User: The target is a DUF4391 domain-containing protein from Coriobacteriales.

Target sequence: MLGLPATTEVDRRLPKEAFYRHMEVDAATRRDLTGGVAAITVANSIKPVTTNIADGKTVHEILVLRIDPKGERVPERAVRLVSRATPNKAVIVDGGSGDIAICEEGRLLGARDVERLALNGFDLDMVWDSMLAQVALGEFDGHNVWARIDRREKIDGLRAEVSALDIKARKERQIVRKNELFAQMKKKQAELRRLEEE

Starting nanobody sequence: QVQLVETGGGLVQPGGSLRLSCTASGFTVREYGMHWVRQAPGKGLEWLSGIAGPEGTTLYADSVKGRFTISRDNAKNTLYLQMNSLQPDDTAVYFCAKSLLRFDPDTADYWGQGTQVTVSS

Predicted complex (target, then binder):
Amino acid sequence: MLGLPATTEVDRRLPKEAFYRHMEVDAATRRDLTGGVAAITVANSIKPVTTNIADGKTVHEILVLRIDPKGERVPERAVRLVSRATPNKAVIVDGGSGDIAICEEGRLLGARDVERLALNGFDLDMVWDSMLAQVALGEFDGHNVWARIDRREKIDGLRAEVSALDIKARKERQIVRKNELFAQMKKKQAELRRLEEE
Amino acid sequence: QVQLVETGGGLVQPGGSLRLSCTASGFTVREYGMHWVRQAPGKGLEWLSGIAGPEGTTLYADSVKGRFTISRDNAKNTLYLQMNSLQPDDTAVYFCAKSLLRFDPDTADYWGQGTQVTVSS
């Protein structure tokens, strides 16, 4: 899957019950898993013996997990549960849409229209950082990946705030209020320009 | 390489105690579901106990609850089973296992070689 070497293929189906039998799982998440997921499969295992990539200091194996949805897409709660239940570093693939996700450090990172992930790095620590960059940033370089993810999210958030303020200001009929909204927007635009120039 | 090595088995009298150890390499025991499972002569595998998560959440089968204690030393990457009040029907090969999921022994993907425990007078 994802253009990974055939030596990494596992194709082991996991029972859905294994994800909640011994873990605390709220009712909504359990319903999304049981009602929204058809199958969960370990598609690939990325480790030294399957790739000839050196072991990492902290990353020893990366899994590709395919979740086949019953509907159009995998429920987000199911993605988060599968990630929380899986101690390995994991890339989650929606078997319906082909979208990919990584849930790490409480954050859900996702990419659309990604057909391939490169095994970029001399060891599995580097490969994992590169996968984070590929999923979150569309880039192969994993150097300082979390700082770069944080900066991208801050920029995207500011762009969304600017867009929302512009829309609200253009609809506002009271001149004083309209000017207040434009002033707020300009403040956000200045912050955005500062981050984009870094 | 994932590797699990059990030690500490042996011959013990009824009512006695043993402590089993399982030293892991190729992964960090703190990060995975770790389990003790036994196989008595002519019988199937019986799950006894598991420990998982950074907090070290433990579970026990009813057959060993109160007599056996699972623990781990994350600094030594080692899993333990303290067995007290041993009886002849505790005679078995004892295995440690790593599960793929945090706390589901049915997803075990690596096993040790086992260590023999014999309870006899």

Every structure and every effect on binding here is predicted by a model, and none is measured. What does the binder mutation Leu101Trp do?

Advisor: Computed binding goes down. Leu101, in the binder's CDR3 loop, rests against Ala18 and Phe19 on a target helix. Tryptophan may be too bulky for that spot, but the variant has no reliable pose to confirm it. The starting design remains the running best.

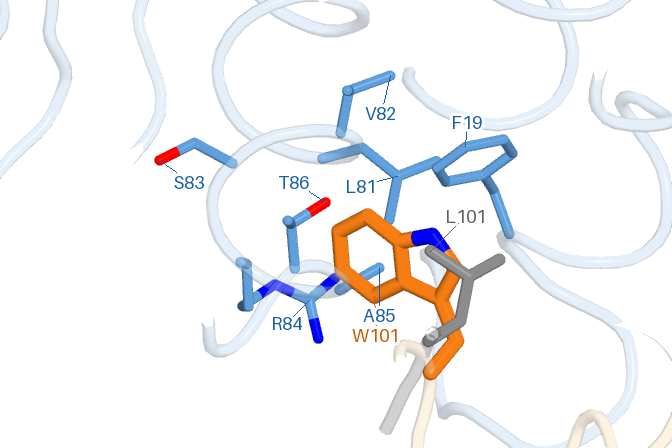
Leu101Trp laid onto the earlier pose near target Phe19, Arg84 and Ala85, with the old side chain gray, the new one orange and target residues blue. In every panel, a dashed line is a polar contact in that particular model; some don't hold up in repeat predictions, and the text doesn't count them.

User: What about Leu101Ile/Thr107Tyr/Ala108Trp?

Advisor: This is a predicted loss, so it is dropped. Besides altering the leucine on the target helix, it puts large rings where Thr107 only grazes target Arg12 and Ala18, and Ala108 grazes Arg12. The new contacts are uncertain, and this step cannot separate the mutations.

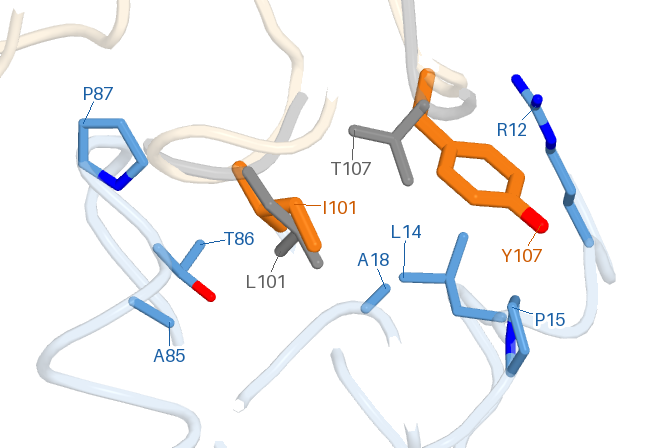
Leu101Ile and Thr107Tyr near target Arg12, Leu14, Ala18 and Ala85.

User: How does Arg102Leu fare?

Advisor: Predicted binding is weaker, and the binder keeps Arg102. That residue hydrogen-bonds to the backbone of target Arg84, pairs backbone to backbone with Ala85, and lies against Ala85 and Pro87. Leucine's side chain cannot donate a hydrogen bond, which may explain the loss, though its placement is unresolved.

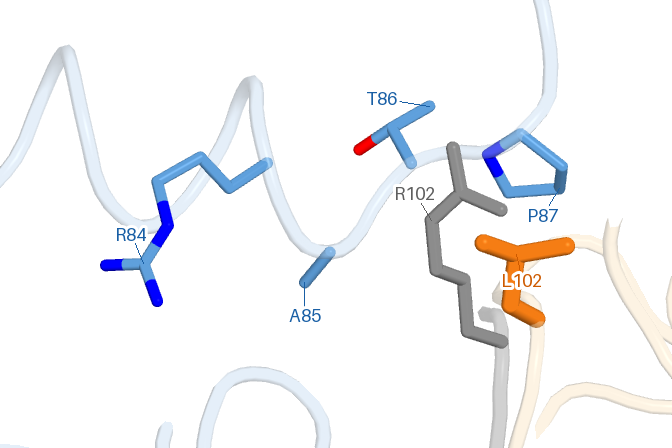
Arg102Leu beside target Arg84, Ala85, Thr86 and Pro87.

User: And Tyr32Thr, in CDR1?

Advisor: It is predicted to be harmful, so Tyr32 stays. The tyrosine leans on target Pro87 and hydrogen-bonds to Asn88 in the same loop. Aromatic rings often sit well against proline, and threonine is probably too short to do both jobs, although no dependable complex is modelled.

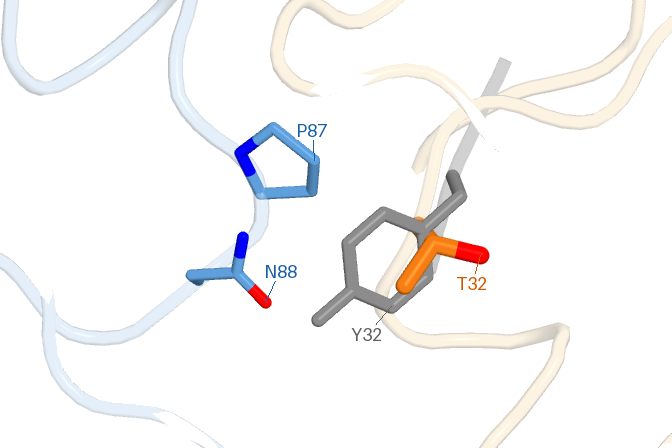
Tyr32Thr beside target Pro87 and Asn88.

User: What does Leu101Ile do alone?

Advisor: The predicted effect is negative, and the running best is unchanged. Isoleucine matches leucine in size and is similarly hydrophobic, but branches closer to the backbone. Shape may therefore matter against target Ala18 and Phe19, though the pose is too uncertain to show how.

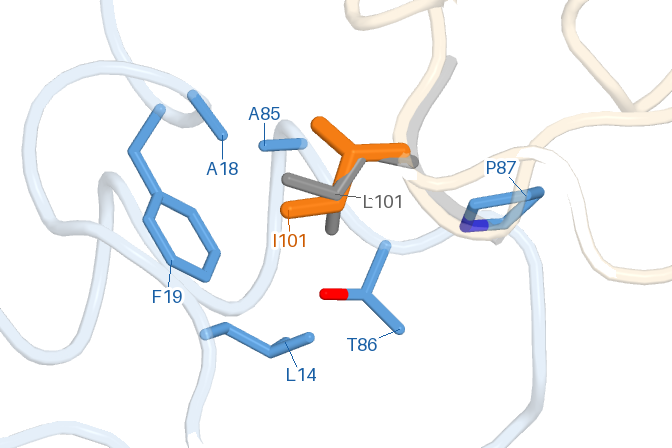
Leu101Ile laid onto the earlier pose near target Leu14, Ala18 and Phe19.

User: What happens with Phe103Val?

Advisor: Computed binding goes down, so valine is not kept. The binder's Phe103 ring lies against target His22. The variant cannot be placed with confidence, but a small branched side chain would plausibly offer the histidine less surface.

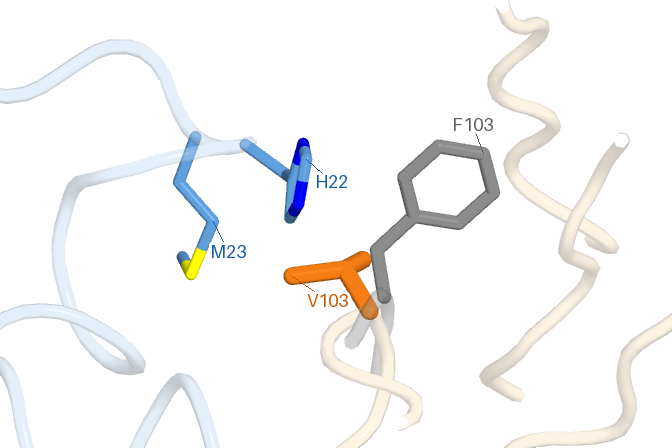
Phe103Val near target His22 and Met23.

User: How about Asp104Gln?

Advisor: That gives a predicted loss, and Asp104 is retained. The aspartate touches target Ala18 and forms a salt bridge with target Arg21. Glutamine is longer and neutral, so losing the charge pairing is a likely cause, although its own contacts are unknown.

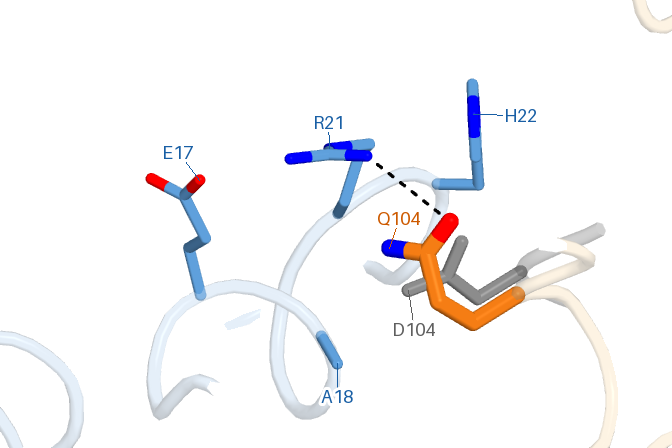
Asp104Gln near target Glu17, Ala18, Arg21 and His22.

User: What does Phe103Leu give?

Advisor: Predicted binding is weaker, leaving the start as the running best. Leucine is hydrophobic but lacks the flat ring that Phe103 presents to target His22. No trustworthy pose emerges, yet the valine and leucine results together suggest that hydrophobicity alone is not enough here.

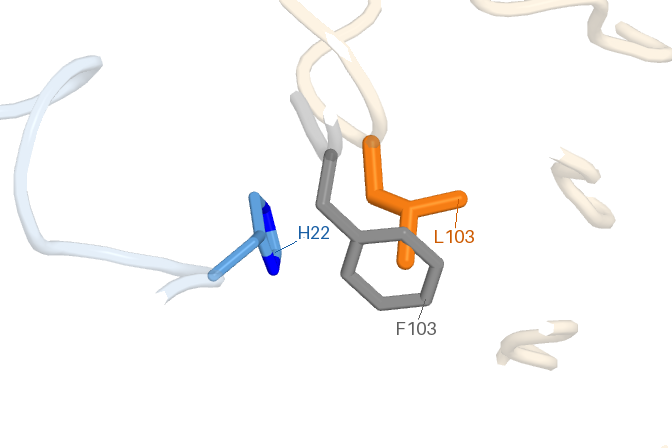
Phe103Leu beside target His22.

User: And Phe103Tyr?

Advisor: Computed binding goes up. Tyrosine keeps the contact with target His22 and also reaches its neighbour Met23. This fits a preference for an aromatic ring, with the hydroxyl perhaps extending its reach along the target loop. Phe103Tyr is carried forward in the new running best.

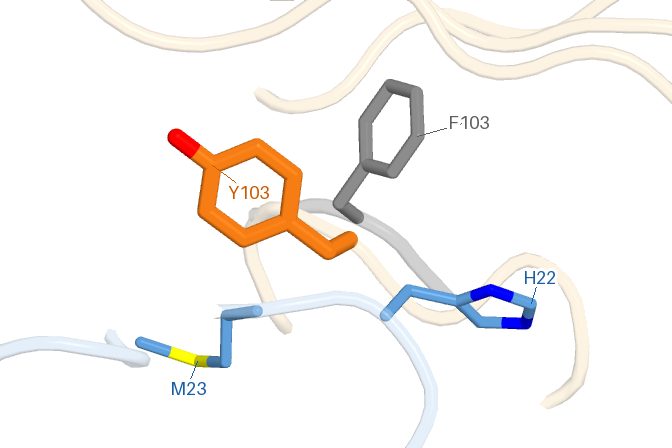
Phe103Tyr near target His22 and Met23.

User: On that design, what does Asp106Glu do?

Advisor: It is predicted to be harmless, with about the same result as the running best. Either acid forms a salt bridge with target Arg21, whose flexible side chain can presumably accommodate the extra length. The running best keeps Asp106.

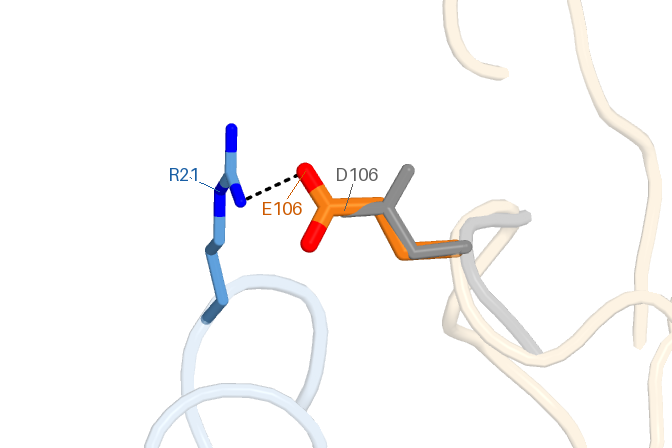
Asp106Glu beside target Arg21.

User: What comes of Leu100Phe/Leu101Met/Arg102Tyr?

Advisor: A large predicted loss, so none of it is kept. In the running best, Leu100 sits against target Leu14 and Leu63, Leu101 against target Ala18 and Phe19, and Arg102 bonds to the target backbone. Reshaping these neighbours together may spoil their fit, but no reliable pose shows which matters most.

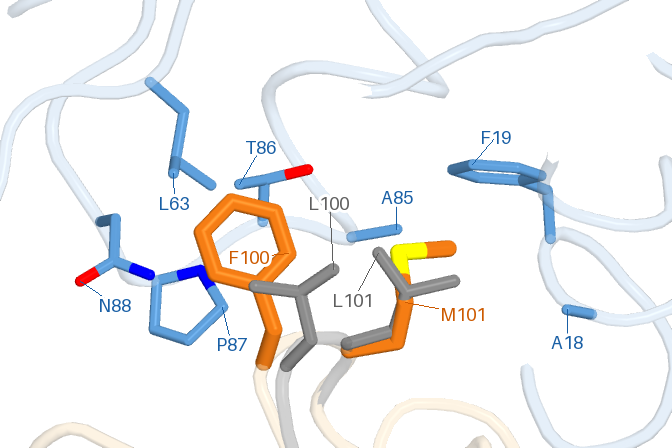
Leu101Met and Leu100Phe laid onto the earlier pose near target Ala18, Phe19 and Leu63.

User: How does Leu101Tyr/Thr107Glu/Tyr110Asn compare?

Advisor: Predicted binding is much weaker, and the running best stands. Thr107 only brushes target Arg12 and Leu14, as Tyr110 does target Lys47. That makes the ring replacing Leu101 on the target helix a suspect, as with tryptophan, but the mutation is not isolated and the new contacts are unclear.

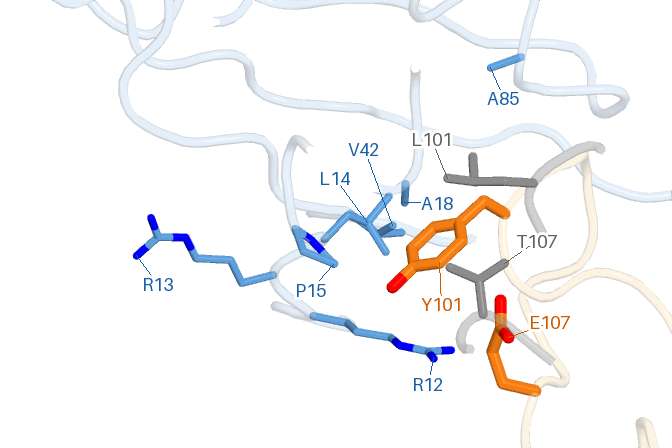
Leu101Tyr and Thr107Glu laid onto the earlier pose near target Arg12, Leu14 and Ala18.

User: What about Leu59Asp/Leu101Gln/Asp104Asn?

Advisor: Computed binding goes down sharply, and the set is discarded. Leu59, in CDR2, rests on target His22. Both it and Leu101 become polar, while position 104 loses the charge that pairs with target Arg21. Any of these could contribute, and the model settles on no convincing complex.

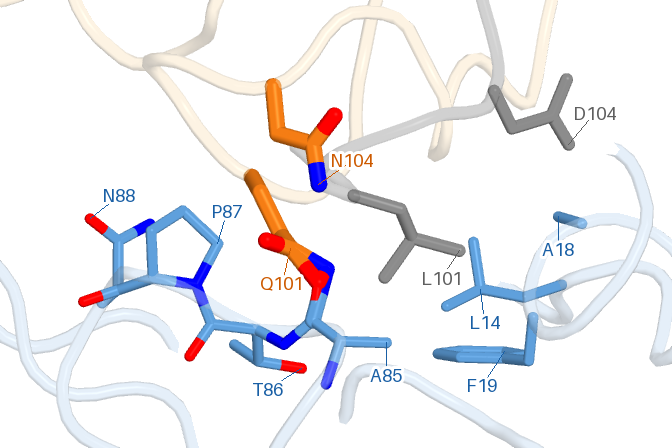
Leu101Gln and Asp104Asn with target Leu14, Ala18, Phe19 and Ala85.

User: What is the effect of Glu31His?

Advisor: The predicted effect is negative, so the binder keeps Glu31. This CDR1 residue hardly touches target Pro87, and the histidine variant has no dependable placement. The contacts do not explain the result.

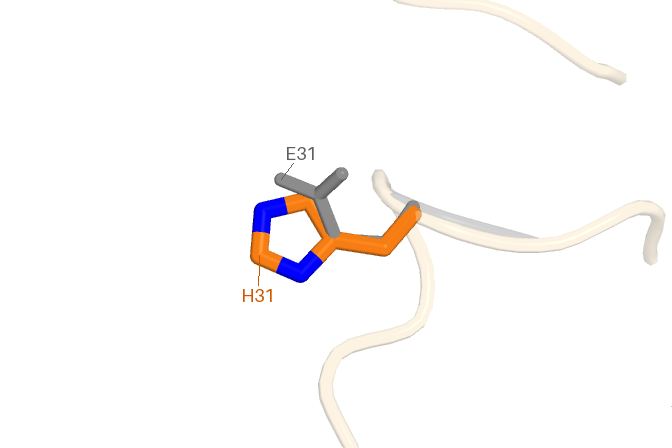
Glu31His laid onto the earlier pose, with no target residue close enough to be drawn.

User: And Tyr32Phe/Leu101Ser/Arg102Lys?

Advisor: It is predicted to be very harmful and is not carried forward. Phenylalanine lacks the hydroxyl that probably links Tyr32 to target Asn88, and serine offers little to target Ala18 and Phe19. Lysine keeps the charge of Arg102 but loses its flat hydrogen-bonding group. With the pose uncertain, each is only a possible cause.

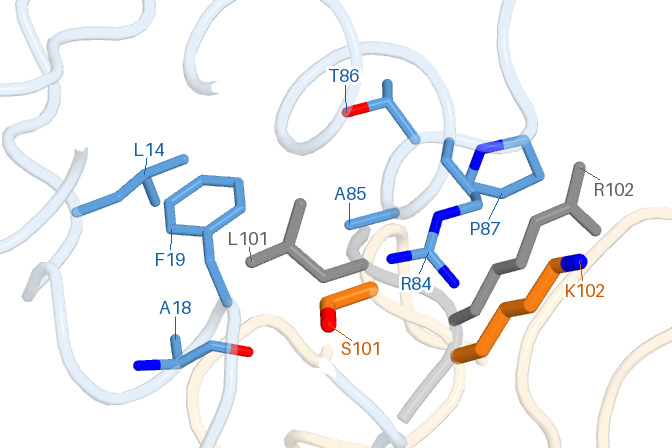
Arg102Lys and Leu101Ser laid onto the earlier pose near target Ala18, Phe19, Arg84 and Ala85.

User: What does Leu101Val do?

Advisor: This is a predicted gain, and Val101 joins Tyr103 in the running best. Valine still meets target Ala18 and Phe19. Elsewhere, binder Thr107 settles against target Leu14 and binder Ala108 gains a backbone hydrogen bond to target Arg12. Meanwhile, Tyr32 loses its bond to target Asn88 and Leu100 leaves target Leu14.

The smaller side chain may let the loop reseat. Isoleucine branches the same way yet gives a predicted loss, so branching alone explains neither result. It is also larger, and its variant has Phe103.

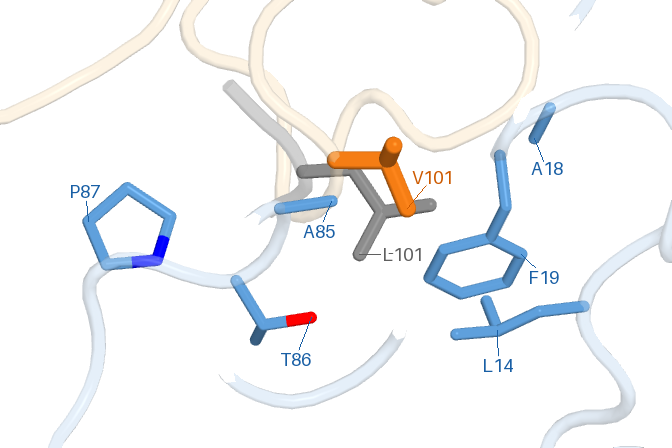
Leu101Val near target Leu14, Ala18, Phe19 and Ala85.

User: What happens with Val29Phe/Val101Leu/Asp106Glu?

Advisor: Predicted binding is much stronger, and this becomes the running best. The restored Leu101 sits on target Ala18 and Phe19, as valine does. Asp106 has a salt bridge with target Arg21 and a backbone hydrogen bond to Arg12, whereas Glu106 lies along Arg21 and hydrogen-bonds to target His22. Binder position 29 makes no steady target contact before or after.

Elsewhere, Glu31 now rests on target Pro87, Tyr32 regains its bond to target Asn88, and Leu100 returns to target Leu14. Tyr103 loses its packing on target His22, and Thr107 on target Leu14. Phe29 might shape CDR1 from within, but it cannot take the credit on this evidence. Earlier steps favor neither of the other mutations alone, and they may act differently in combination.

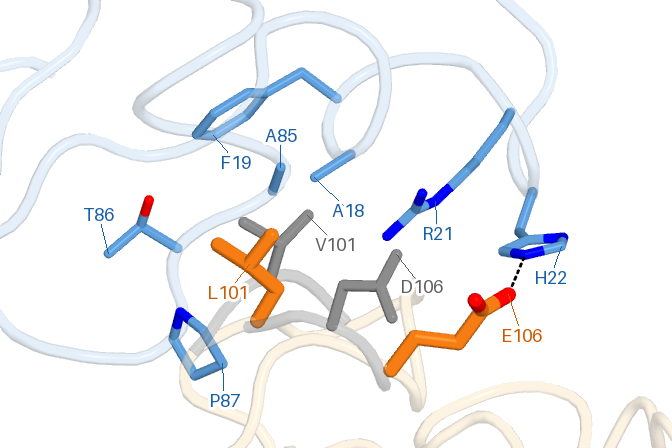
Val101Leu and Asp106Glu near target Ala18, Phe19, Arg21 and His22.

User: How does Arg102Met/Glu106Trp/Ala108Gln fare?

Advisor: Computed binding goes down steeply, so the running best is unchanged. Met102 keeps the backbone pairing with target Ala85 and the contact with Pro87, but loses the bond to Arg84 and the packing on Ala85. Trp106 still lies against target Arg21, without a negative charge or the bond to target His22. Gln108 preserves the backbone bond to target Arg12, and binder Tyr103 trades target Ala85 for His22. The lost polar contacts are plausible causes, though neither is isolated.

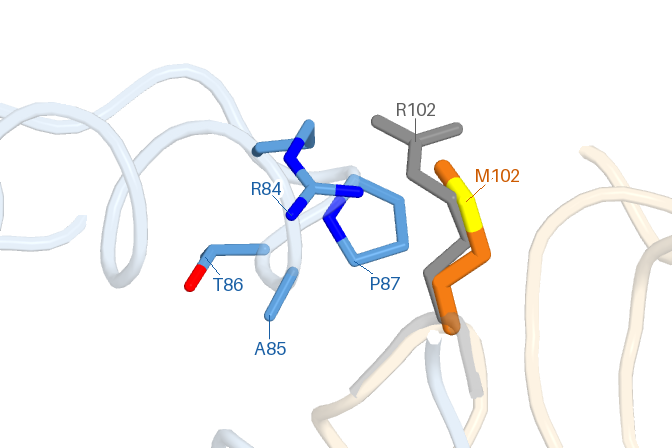
Arg102Met beside target Arg84, Ala85, Thr86 and Pro87.

User: Which design is best overall?

Advisor: It is the one that differs from the start by Val29Phe/Phe103Tyr/Asp106Glu. Its predicted binding is much stronger than the start's, and its interface is modelled with confidence.

Final sequence: QVQLVETGGGLVQPGGSLRLSCTASGFTFREYGMHWVRQAPGKGLEWLSGIAGPEGTTLYADSVKGRFTISRDNAKNTLYLQMNSLQPDDTAVYFCAKSLLRYDPETADYWGQGTQVTVSS

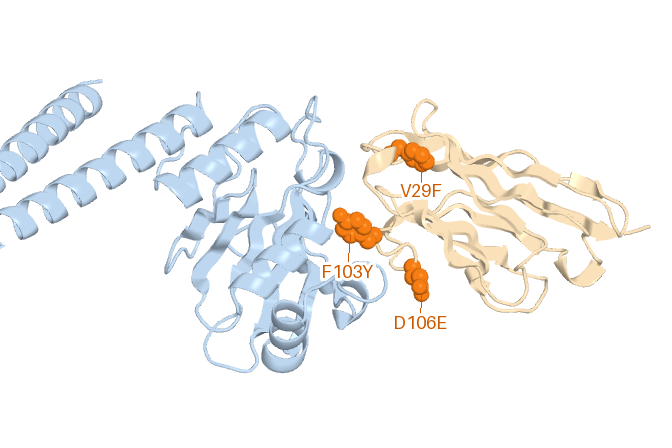
The whole final complex, with the target pale blue, the binder pale orange and the side chains that differ from the start as orange spheres.

User: What does this target want from a binder?

Advisor: The predictions favor an interface carried mainly by CDR3, with a hydrophobic centre. Binder Leu100 covers target Leu14 and Leu63, while position 101 suits leucine or valine against target Ala18 and Phe19, depending on its surroundings. Arginine is favored at 102, where it bonds to the target backbone at Arg84 and Ala85. Position 103 prefers an aromatic ring, and tyrosine, which reaches target Met23, does best among those tried.

Around that centre, the predictions favor aspartate at 104 and an acid at 106, facing target Arg21 and His22. In CDR1 they favor Tyr32 against target Pro87 and Asn88, and glutamate over histidine at 31, while Phe29 is supported only in combination. Binder Leu59 and Pro105 touch target His22, Ala108 makes a backbone bond to target Arg12, and Tyr110 bonds to target Lys47, though none is tested alone. Binder Asp109 sits near the like charge of target Glu61, a possible but untested weakness.

The predictions disfavor tryptophan or isoleucine at 101, leucine at 102, valine or leucine at 103, glutamine at 104 and threonine at 32. They also argue against changing several central contacts at once in ways that remove charge, hydrogen bonds or hydrophobic fit.